User: How does this starting minibinder sit on the Bacillota RNA polymerase sigma factor SigI?

Target: MAAREEVSSLVERARQGDAAARHELLASHQEYILKVVSWRCGRPVDCHSDEYSIGLMAFNEAIESYDPARGAAFLSYARRVIAARLADHYRRDRARGREVPLEVTGPEGETETHPGVISAAEEASARERERRERLEEITAFCAELAAYGLTLEDVAAACPRHRDARARLLKAGAALAASPALLAHLKRTRQVPLKELAELTGLSYKLLERGRRYLLAVALIRANPDYAHLAGYVEPYERGWQG

Starting design: MRERFRRVVEEGADIIDEYIESGGREPVSDVRRRLRDVVRAYADDDDEDEDKRWLAELIMFLFFFLT

The two are predicted to dock like this:
């Protein structure tokens, strides 16, 4: 992997018209943008969604308007721009429905309620329901972790900082979840079957041991269909990884 | 309650964004401490220790899945 340039330097170069710096910023933050948009929408989104497209454009707008003299980190600023653009999007959808007259538009004095107004209210209700469902999922997942003597803090501390190590642990967690025998062993013993998992994945025992709490969390999320909102956040990376 | 909740989530997300932007150079224990401090600074109705705990875990969940 090529040497990585700091985000702040890339942003400054992109603001000055460096197209390569702008492209690198956007390319290296696709997953971040997806996660931010998914969180704001209360549901997982993919790169084909209107919401992702809005997030991508907002990220690009943040590059143009970022002022480092204000002291905020670029990603903190970009996240706020993404949030504002998503809010504008939903407000415009409501306004478009409201901008069609509720008054008669036909020559005969007909008066009808526009379907867009009803649709906007239904969308707001759906977003609140999804937010509640996500919170319930997180609550249930925390309760399940507690049965293994773990908190989210323990899992976060076990997450490797290096992306390559994290990608391997994501794959290991997926493999554990996909193995009925190993998953049954985990649930019975409350211990990750490290030797068996190392044999299955070809990953080093030391890597799996160091990351066992993180990969356990991944496996629990992937093994339980009730964690639909969480599952999108633990998908294995496909890029360049070699087992 | 909701406004307090929103402020904690936004401040926690700022800490996580700084960590991501730095390329993860800050020790995780330091990030975790900062996140706990945000939760503690916004806890003002002590009858809600469970809500405080779940809020802290929500922020750590954001850390886990954003990094």
């Amino acid at each position: 992997m090529a040497a990585r340039e700091e985000v702040s330097s890339l942003v400054e170069r992109a603001r000055q018209g460096d197209a390569a710096a702008r492209h690198e910023l956007l390319a290296s933050h696709q997953e971040y943008i997806l996660k931010v948009v998914s969180w704001r929408c209360g549901r997982p989104v993919d790169c084909h969604s209107d919401e992702y497209s809005i997030g991508l454009m907002a990220f690009n707008e943040a590059i143009e308007s970022y002022d480092p003299a204000r002291g905020a980190a670029f990603l903190s600023y970009a996240r706020r721009v993404i949030a504002a653009r998503l809010a504008d999007h939903y407000r415009r959808d409501r306004a478009r429905g409201r901008e069609v007259p509720l008054e008669v538009t036909g020559p005969e004095g007909e008066t009808e309620t526009h379907p867009g107004v009803i649709s906007a209210a239904e969308e707001a209700s759906a977003r609140e329901r999804e937010r509640r469902e996500r919170l319930e999922e997180i609550t249930a997942f925390c309760a399940e972790l507690a049965a293994y003597g773990l908190t989210l803090e323990d899992v976060a501390a076990a997450c490797p900082r290096h992306r390559d190590a994290r990608a391997r642990l994501l794959k290991a967690g997926a493999a554990l979840a996909a193995s009925p025998a190993l998953l049954a062993h985990l649930k019975r013993t409350r211990q990750v079957p490290l030797k068996e998992l190392a044999e299955l994945t070809g990953l080093s025992y030391k890597l799996l041991e160091r990351g066992r709490r993180y990969l356990l969390a991944v496996a629990l999320i992937r093994a339980n269909p009730d964690y639909a909102h969480l599952a999108g956040y633990v998908e294995p990376y496909e890029r360049g990884w070699q087992g | 309650m909701r406004e307090r909740f929103r402020r904690v989530v936004e401040e926690g997300a700022d800490i996580i964004d700084e960590y991501i932007e730095s390329g993860g150079r800050e020790p995780v224990s330091d990030v975790r401490r900062r996140l706990r401090d945000v939760v503690r600074a916004y806890a003002d109705d002590d009858d809600e220790d469970e809500d405080k705990r779940w809020l802290a875990e929500l922020i750590m969940f954001l850390f886990f899945f954003l990094t």

Model: The structures and binding outcomes here all come from computer prediction, not measurement. Binder helix 1 sets acidic side chains against target R40, R79 and R80. Helix 2 reaches target E153 and A157, while helix 3 lays hydrophobic residues against target W39, I138, L152 and their neighbours. Each step is compared with the incumbent, the best design so far.

User: What does I20→L do?

Model: Binder I20 rests against target Y32 and L75. The replacement is predicted to leave binding about the same. Leucine keeps Y32 but loses L75, a contact that seems dispensable here. The starting design remains the incumbent.

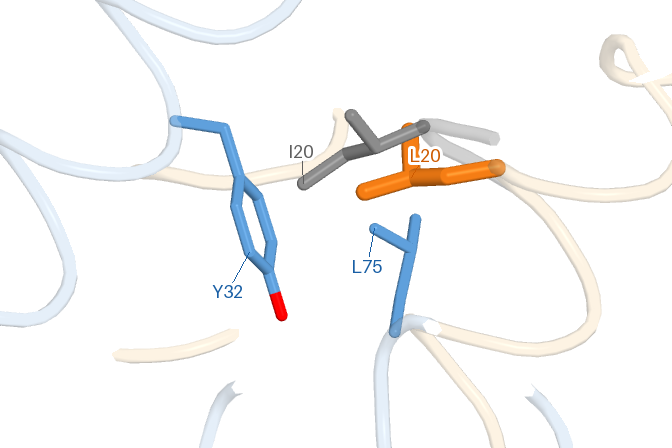
I20→L beside target Y32 and L75, with the old side chain gray, the new one orange and target residues blue. These views use one predicted model apiece and draw its polar contacts as dashes; only those that persist from model to model count as bonds in the text.

User: And E10→P?

Model: Binder E10 forms salt bridges with target R40 and R79. Proline is predicted to weaken binding, and no reliable placement emerges. It removes the charge and lacks the backbone NH a helix needs, so either could be responsible.

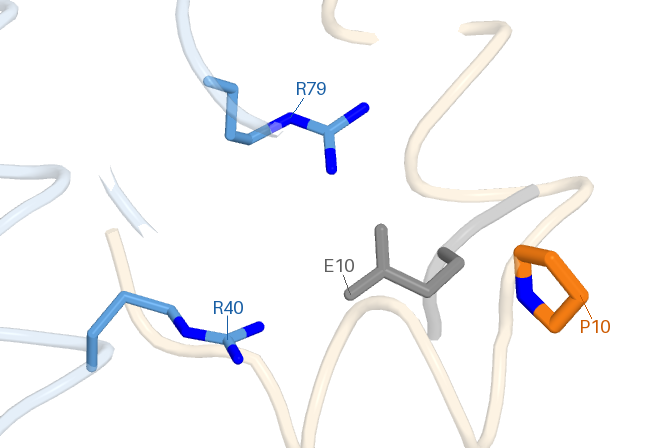
E10→P laid onto the incumbent's pose, near target R40 and R79.

User: Binder L58 only grazes target I138. What about L58→F?

Model: This is predicted to impair binding, leaving the binder's position uncertain. The ring may crowd its surroundings, but that faint contact explains little.

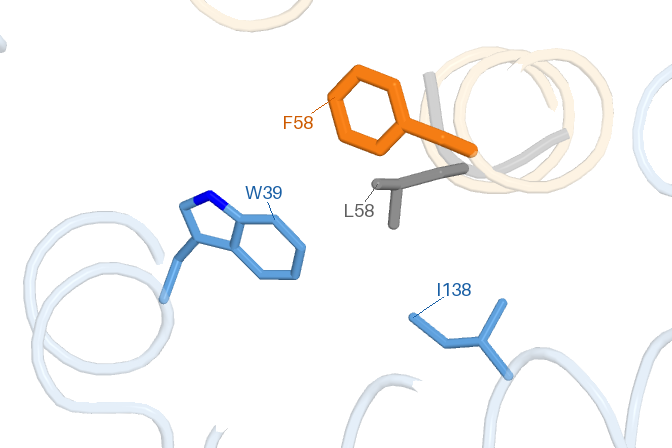
L58→F laid onto the incumbent's pose, near target W39 and I138.

User: How does F63→Y fare?

Model: Binder F63 lies against target A156. Predicted binding hardly changes, so the incumbent stays. Tyrosine keeps that contact, suggesting room for a hydroxyl but no reward for it.

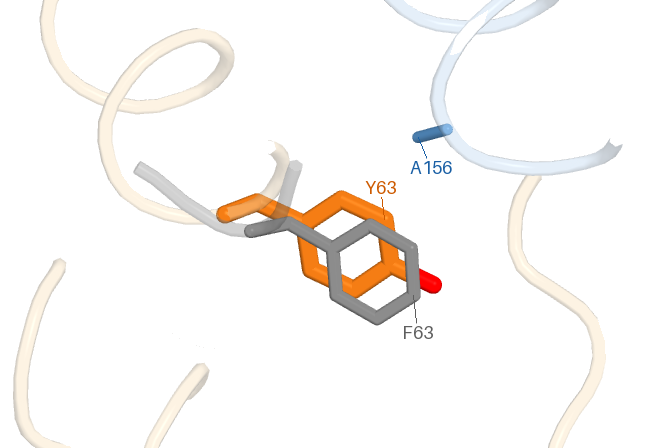
F63→Y beside target A156.

User: What about R6→D + E57→Y?

Model: Binder R6 has no lasting partner, and E57 touches target C142. The pair is predicted to strengthen binding and becomes the incumbent. D6 forms a salt bridge with target R131, and Y57 lies against target R134, L135 and I138, though the binder's R36 loses its salt bridge to target E153. Better charge matching and added packing may both help, but neither replacement is tested alone.

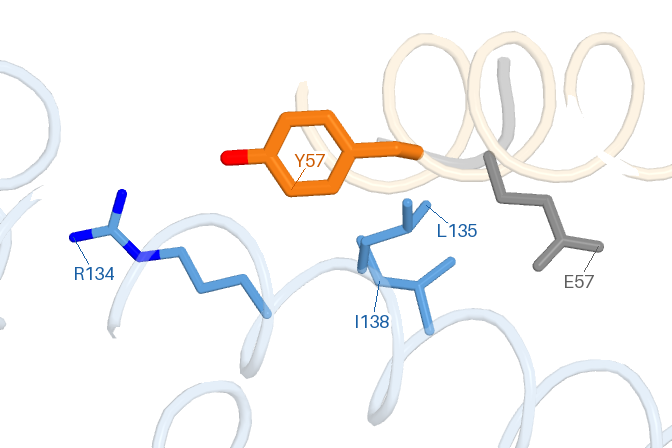
E57→Y near target R134, L135 and I138, with the old binder laid onto the new pose.

User: And D14→G?

Model: Binder D14 hydrogen-bonds to target S76 and pairs with R79 and R80. Glycine is predicted to weaken binding greatly, with no dependable pose. It probably both strips away that network and loosens the helix.

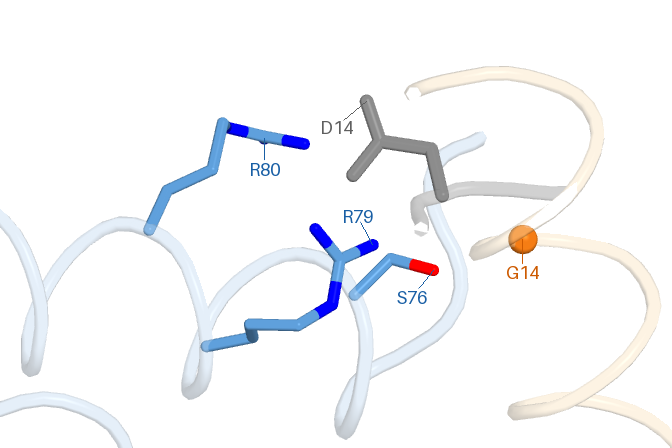
D14→G near target S76, R79 and R80.

User: In the incumbent, binder F61 touches target W39. What does F61→V do?

Model: Binding is predicted to stay much as it is, and the incumbent stands. The binder shifts, bringing valine against target L152, while binder M60 loses target F141 and L152. A ring seems unnecessary at position 61.

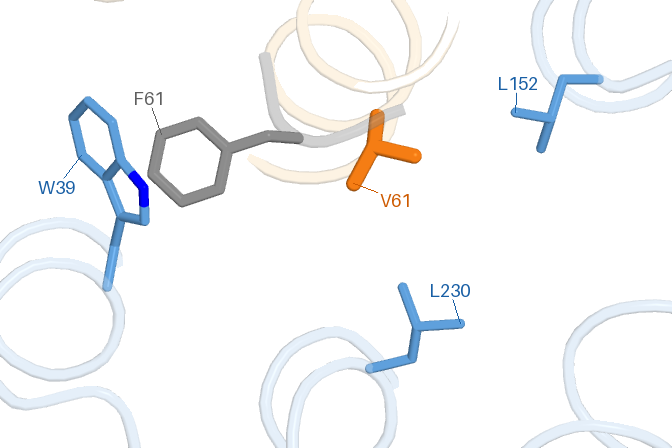
F61→V with target W39, L152 and L230.

User: And Y57→I?

Model: Binder Y57 covers target R134, L135 and I138. No real change in binding is predicted, so tyrosine stays. Isoleucine meets target W39 and L135, suggesting that an aliphatic side chain can serve about as well.

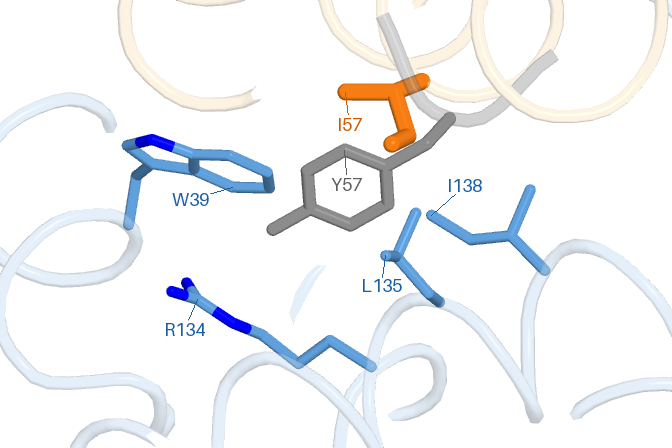
Y57→I with target W39, R134, L135 and I138.

User: What happens with I20→L + F63→A?

Model: Binder I20 touches target Y32 and L75, and F63 touches target A156. Together the replacements are predicted to impair binding. L20 retains only Y32, and A63 still reaches A156. Since I20→L alone is neutral, lost bulk at 63 is the likelier cause, though the two could interact.

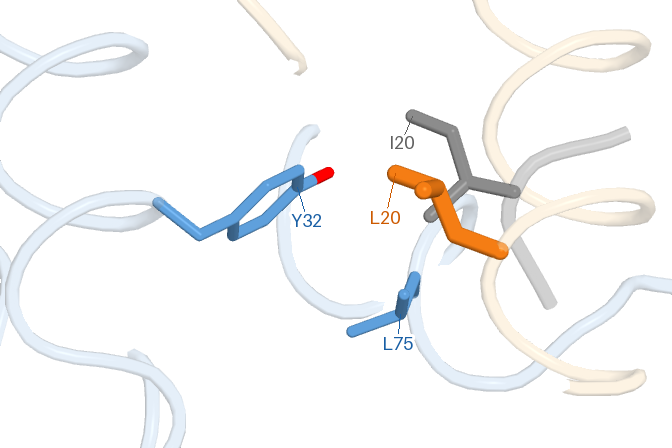
I20→L, from the paired replacement, beside target Y32 and L75.

User: And D6→Y + F65→L?

Model: Binder D6 pairs with target R131. F65 rests on target Y233, and its backbone hydrogen-bonds to target K35. This combination is predicted to weaken binding. The binder moves: Y6 packs against R131 and hydrogen-bonds to it, while L65 finds no regular partner. The lost salt bridge, the lost ring at 65, or both could account for it.

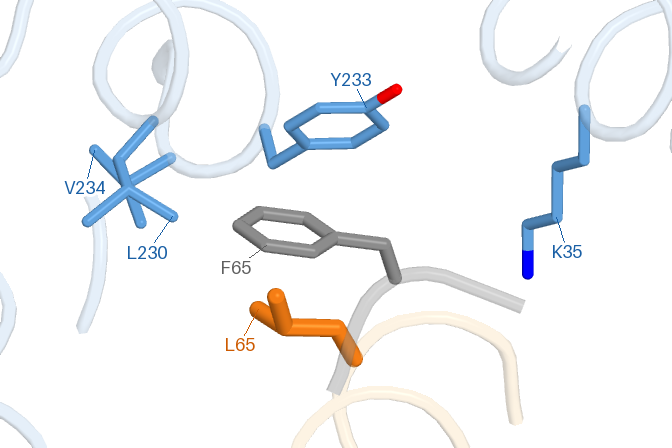
F65→L with target K35, L230, Y233 and V234.

User: What about E21→L?

Model: Binder E21 nestles against target V7, A73 and F74 and hydrogen-bonds to the backbone of F74 and L75. Leucine is predicted to impair binding severely, and no convincing complex forms. Despite the hydrophobic neighbours, the site probably needs a side chain that accepts those hydrogen bonds.

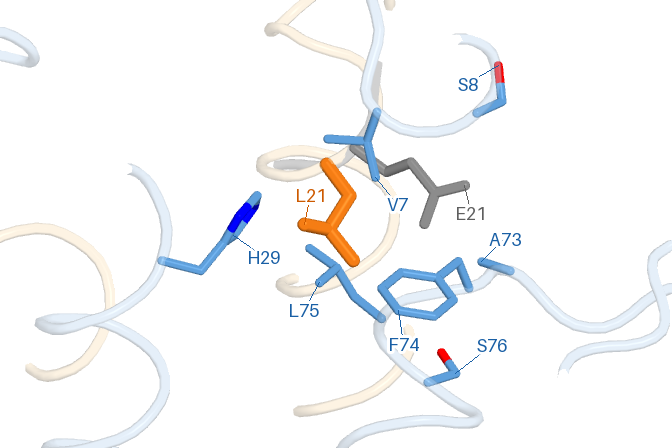
E21→L laid onto the incumbent's pose, near target V7, A73, F74 and L75.

User: And R2→Y + D17→P?

Model: Binder R2 just brushes target A124 and E128. D17 hydrogen-bonds to target Y32, touches L75 and S76, and forms a salt bridge with R79. The pair is predicted to weaken binding sharply, leaving the pose unresolved. Proline is the natural suspect, erasing polar contacts in mid-helix, but this step cannot separate the two.

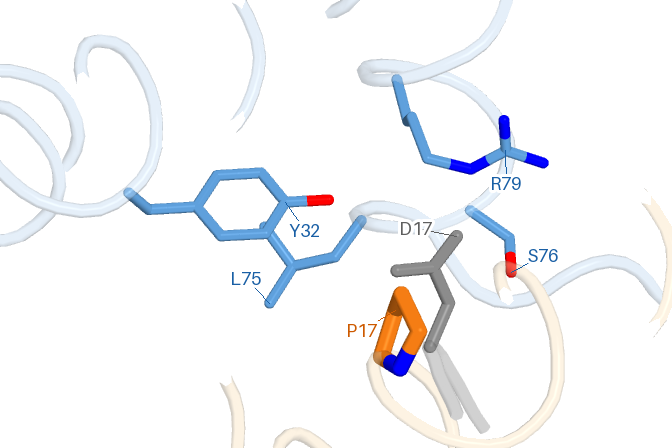
D17→P near target Y32, L75, S76 and R79.

User: Binder A13 sits against target W39 and R79. How does A13→K do?

Model: It is predicted to impair binding greatly, with no trustworthy placement. Lysine probably overfills a tight spot and brings positive charge up against the target's arginines.

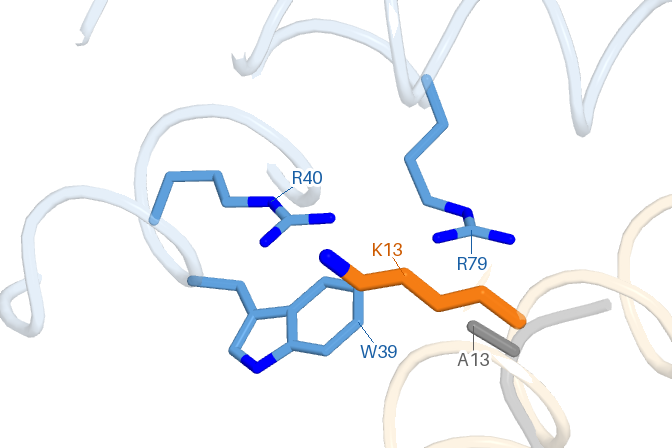
A13→K laid onto the incumbent's pose, near target W39, R40 and R79.

User: What of D17→K + Y19→F?

Model: Binder D17 engages target Y32, L75, S76 and R79, whereas Y19 has no consistent contact. The change is predicted to weaken binding drastically, and the binder finds no clear position. Reversing the charge beside R79 is a plausible cause, although Y19→F may contribute.

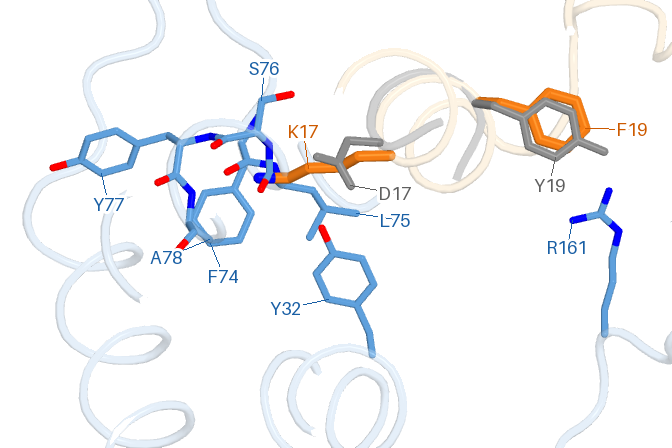
D17→K + Y19→F laid onto the incumbent's pose, with nearby target residues including Y32, L75, S76 and R161.

User: And D17→V alone?

Model: Starting from those same aspartate contacts, valine is predicted to impair binding severely, again without a credible pose. This isolates position 17. Proline, lysine and valine all lack the carboxylate that links target Y32 and R79, which probably explains their shared outcome.

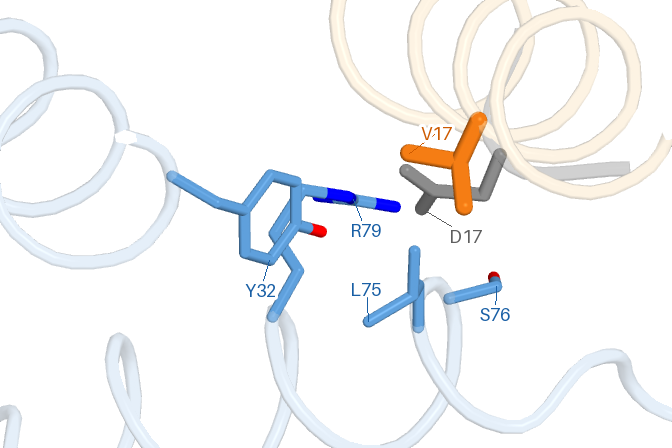
D17→V near target Y32, L75, S76 and R79.

User: What does D51→F do?

Model: Binder D51, in helix 3, makes no sustained contact with the target. The replacement is predicted to strengthen binding greatly and becomes the incumbent. F51 has no lasting partner either. Elsewhere, binder E21 gains packing against target L75 and F65 against target K35, while F63 loses target A156. These contacts do not explain so large a gain. Removing a charge from an acidic stretch might steady the binder's own fold.

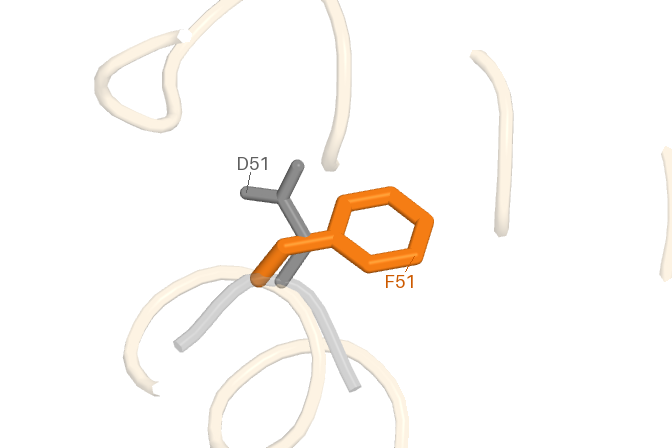
D51→F with the old binder laid onto the new pose and no target residue close enough to draw.

User: And F61→L?

Model: In this incumbent, binder F61 leans on target Y233. Leucine is predicted to improve binding and is carried forward. L61 meets target W39. Binder V28, Y57 and F63 gain target A157, R134 and C159 respectively, though Y57 loses a hydrogen bond to W39. Leucine may let the helix seat better. Valine's neutral result comes from an earlier incumbent, so smaller is not necessarily better.

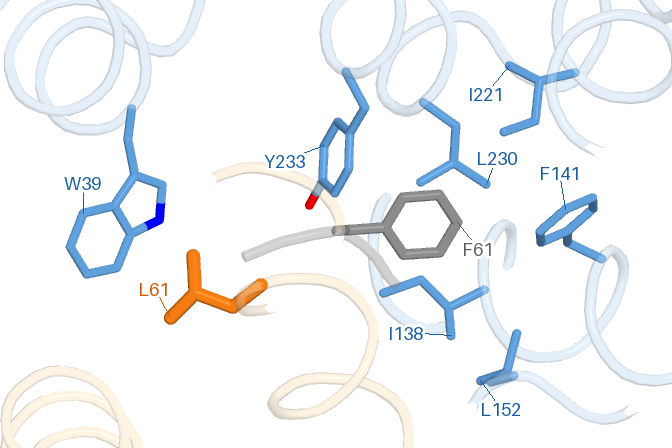
F61→L among target residues including W39, I138, L152 and Y233.

User: Which design comes out best overall?

Model: The one carrying R6→D + D51→F + E57→Y + F61→L. It is predicted to bind far more strongly than the start, with a confidently modelled interface.

Final design: MRERFDRVVEEGADIIDEYIESGGREPVSDVRRRLRDVVRAYADDDDEDEFKRWLAYLIMLLFFFLT

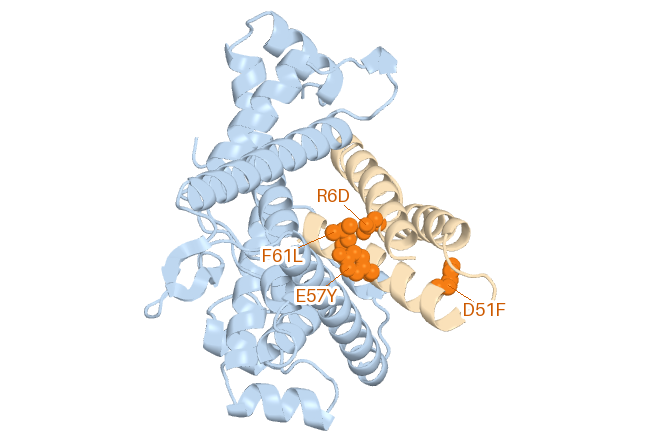
The final complex, with the target pale blue, the binder pale orange and side chains that differ from the start as orange spheres.

User: So what does this target want from a binder?

Model: The predictions favor an acidic face on helix 1: binder E10, D14 and D17 against target R79 and R80, and E21 accepting hydrogen bonds from the target backbone at F74 and L75. Binder position 13 appears to need a small side chain beside target W39. Binder D6 complements target R131, though its separate contribution is unknown.

On helix 3 they favor hydrophobic packing: tyrosine or isoleucine at 57 near target L135, leucine at 61 against target W39, and probably aromatic rings at 63 and 65. In the final model, binder F63 reaches target V155, Y214 and Y233, and F65 meets target Y32, V36 and W39. Binder M60 and F64 add packing but are never varied. Phenylalanine is favored at 51, apparently indirectly.

The predictions argue against removing the acids at binder positions 10, 14, 17 and 21, putting proline or glycine in that stretch of helix, placing lysine near the target's arginines, or enlarging binder L58 to phenylalanine.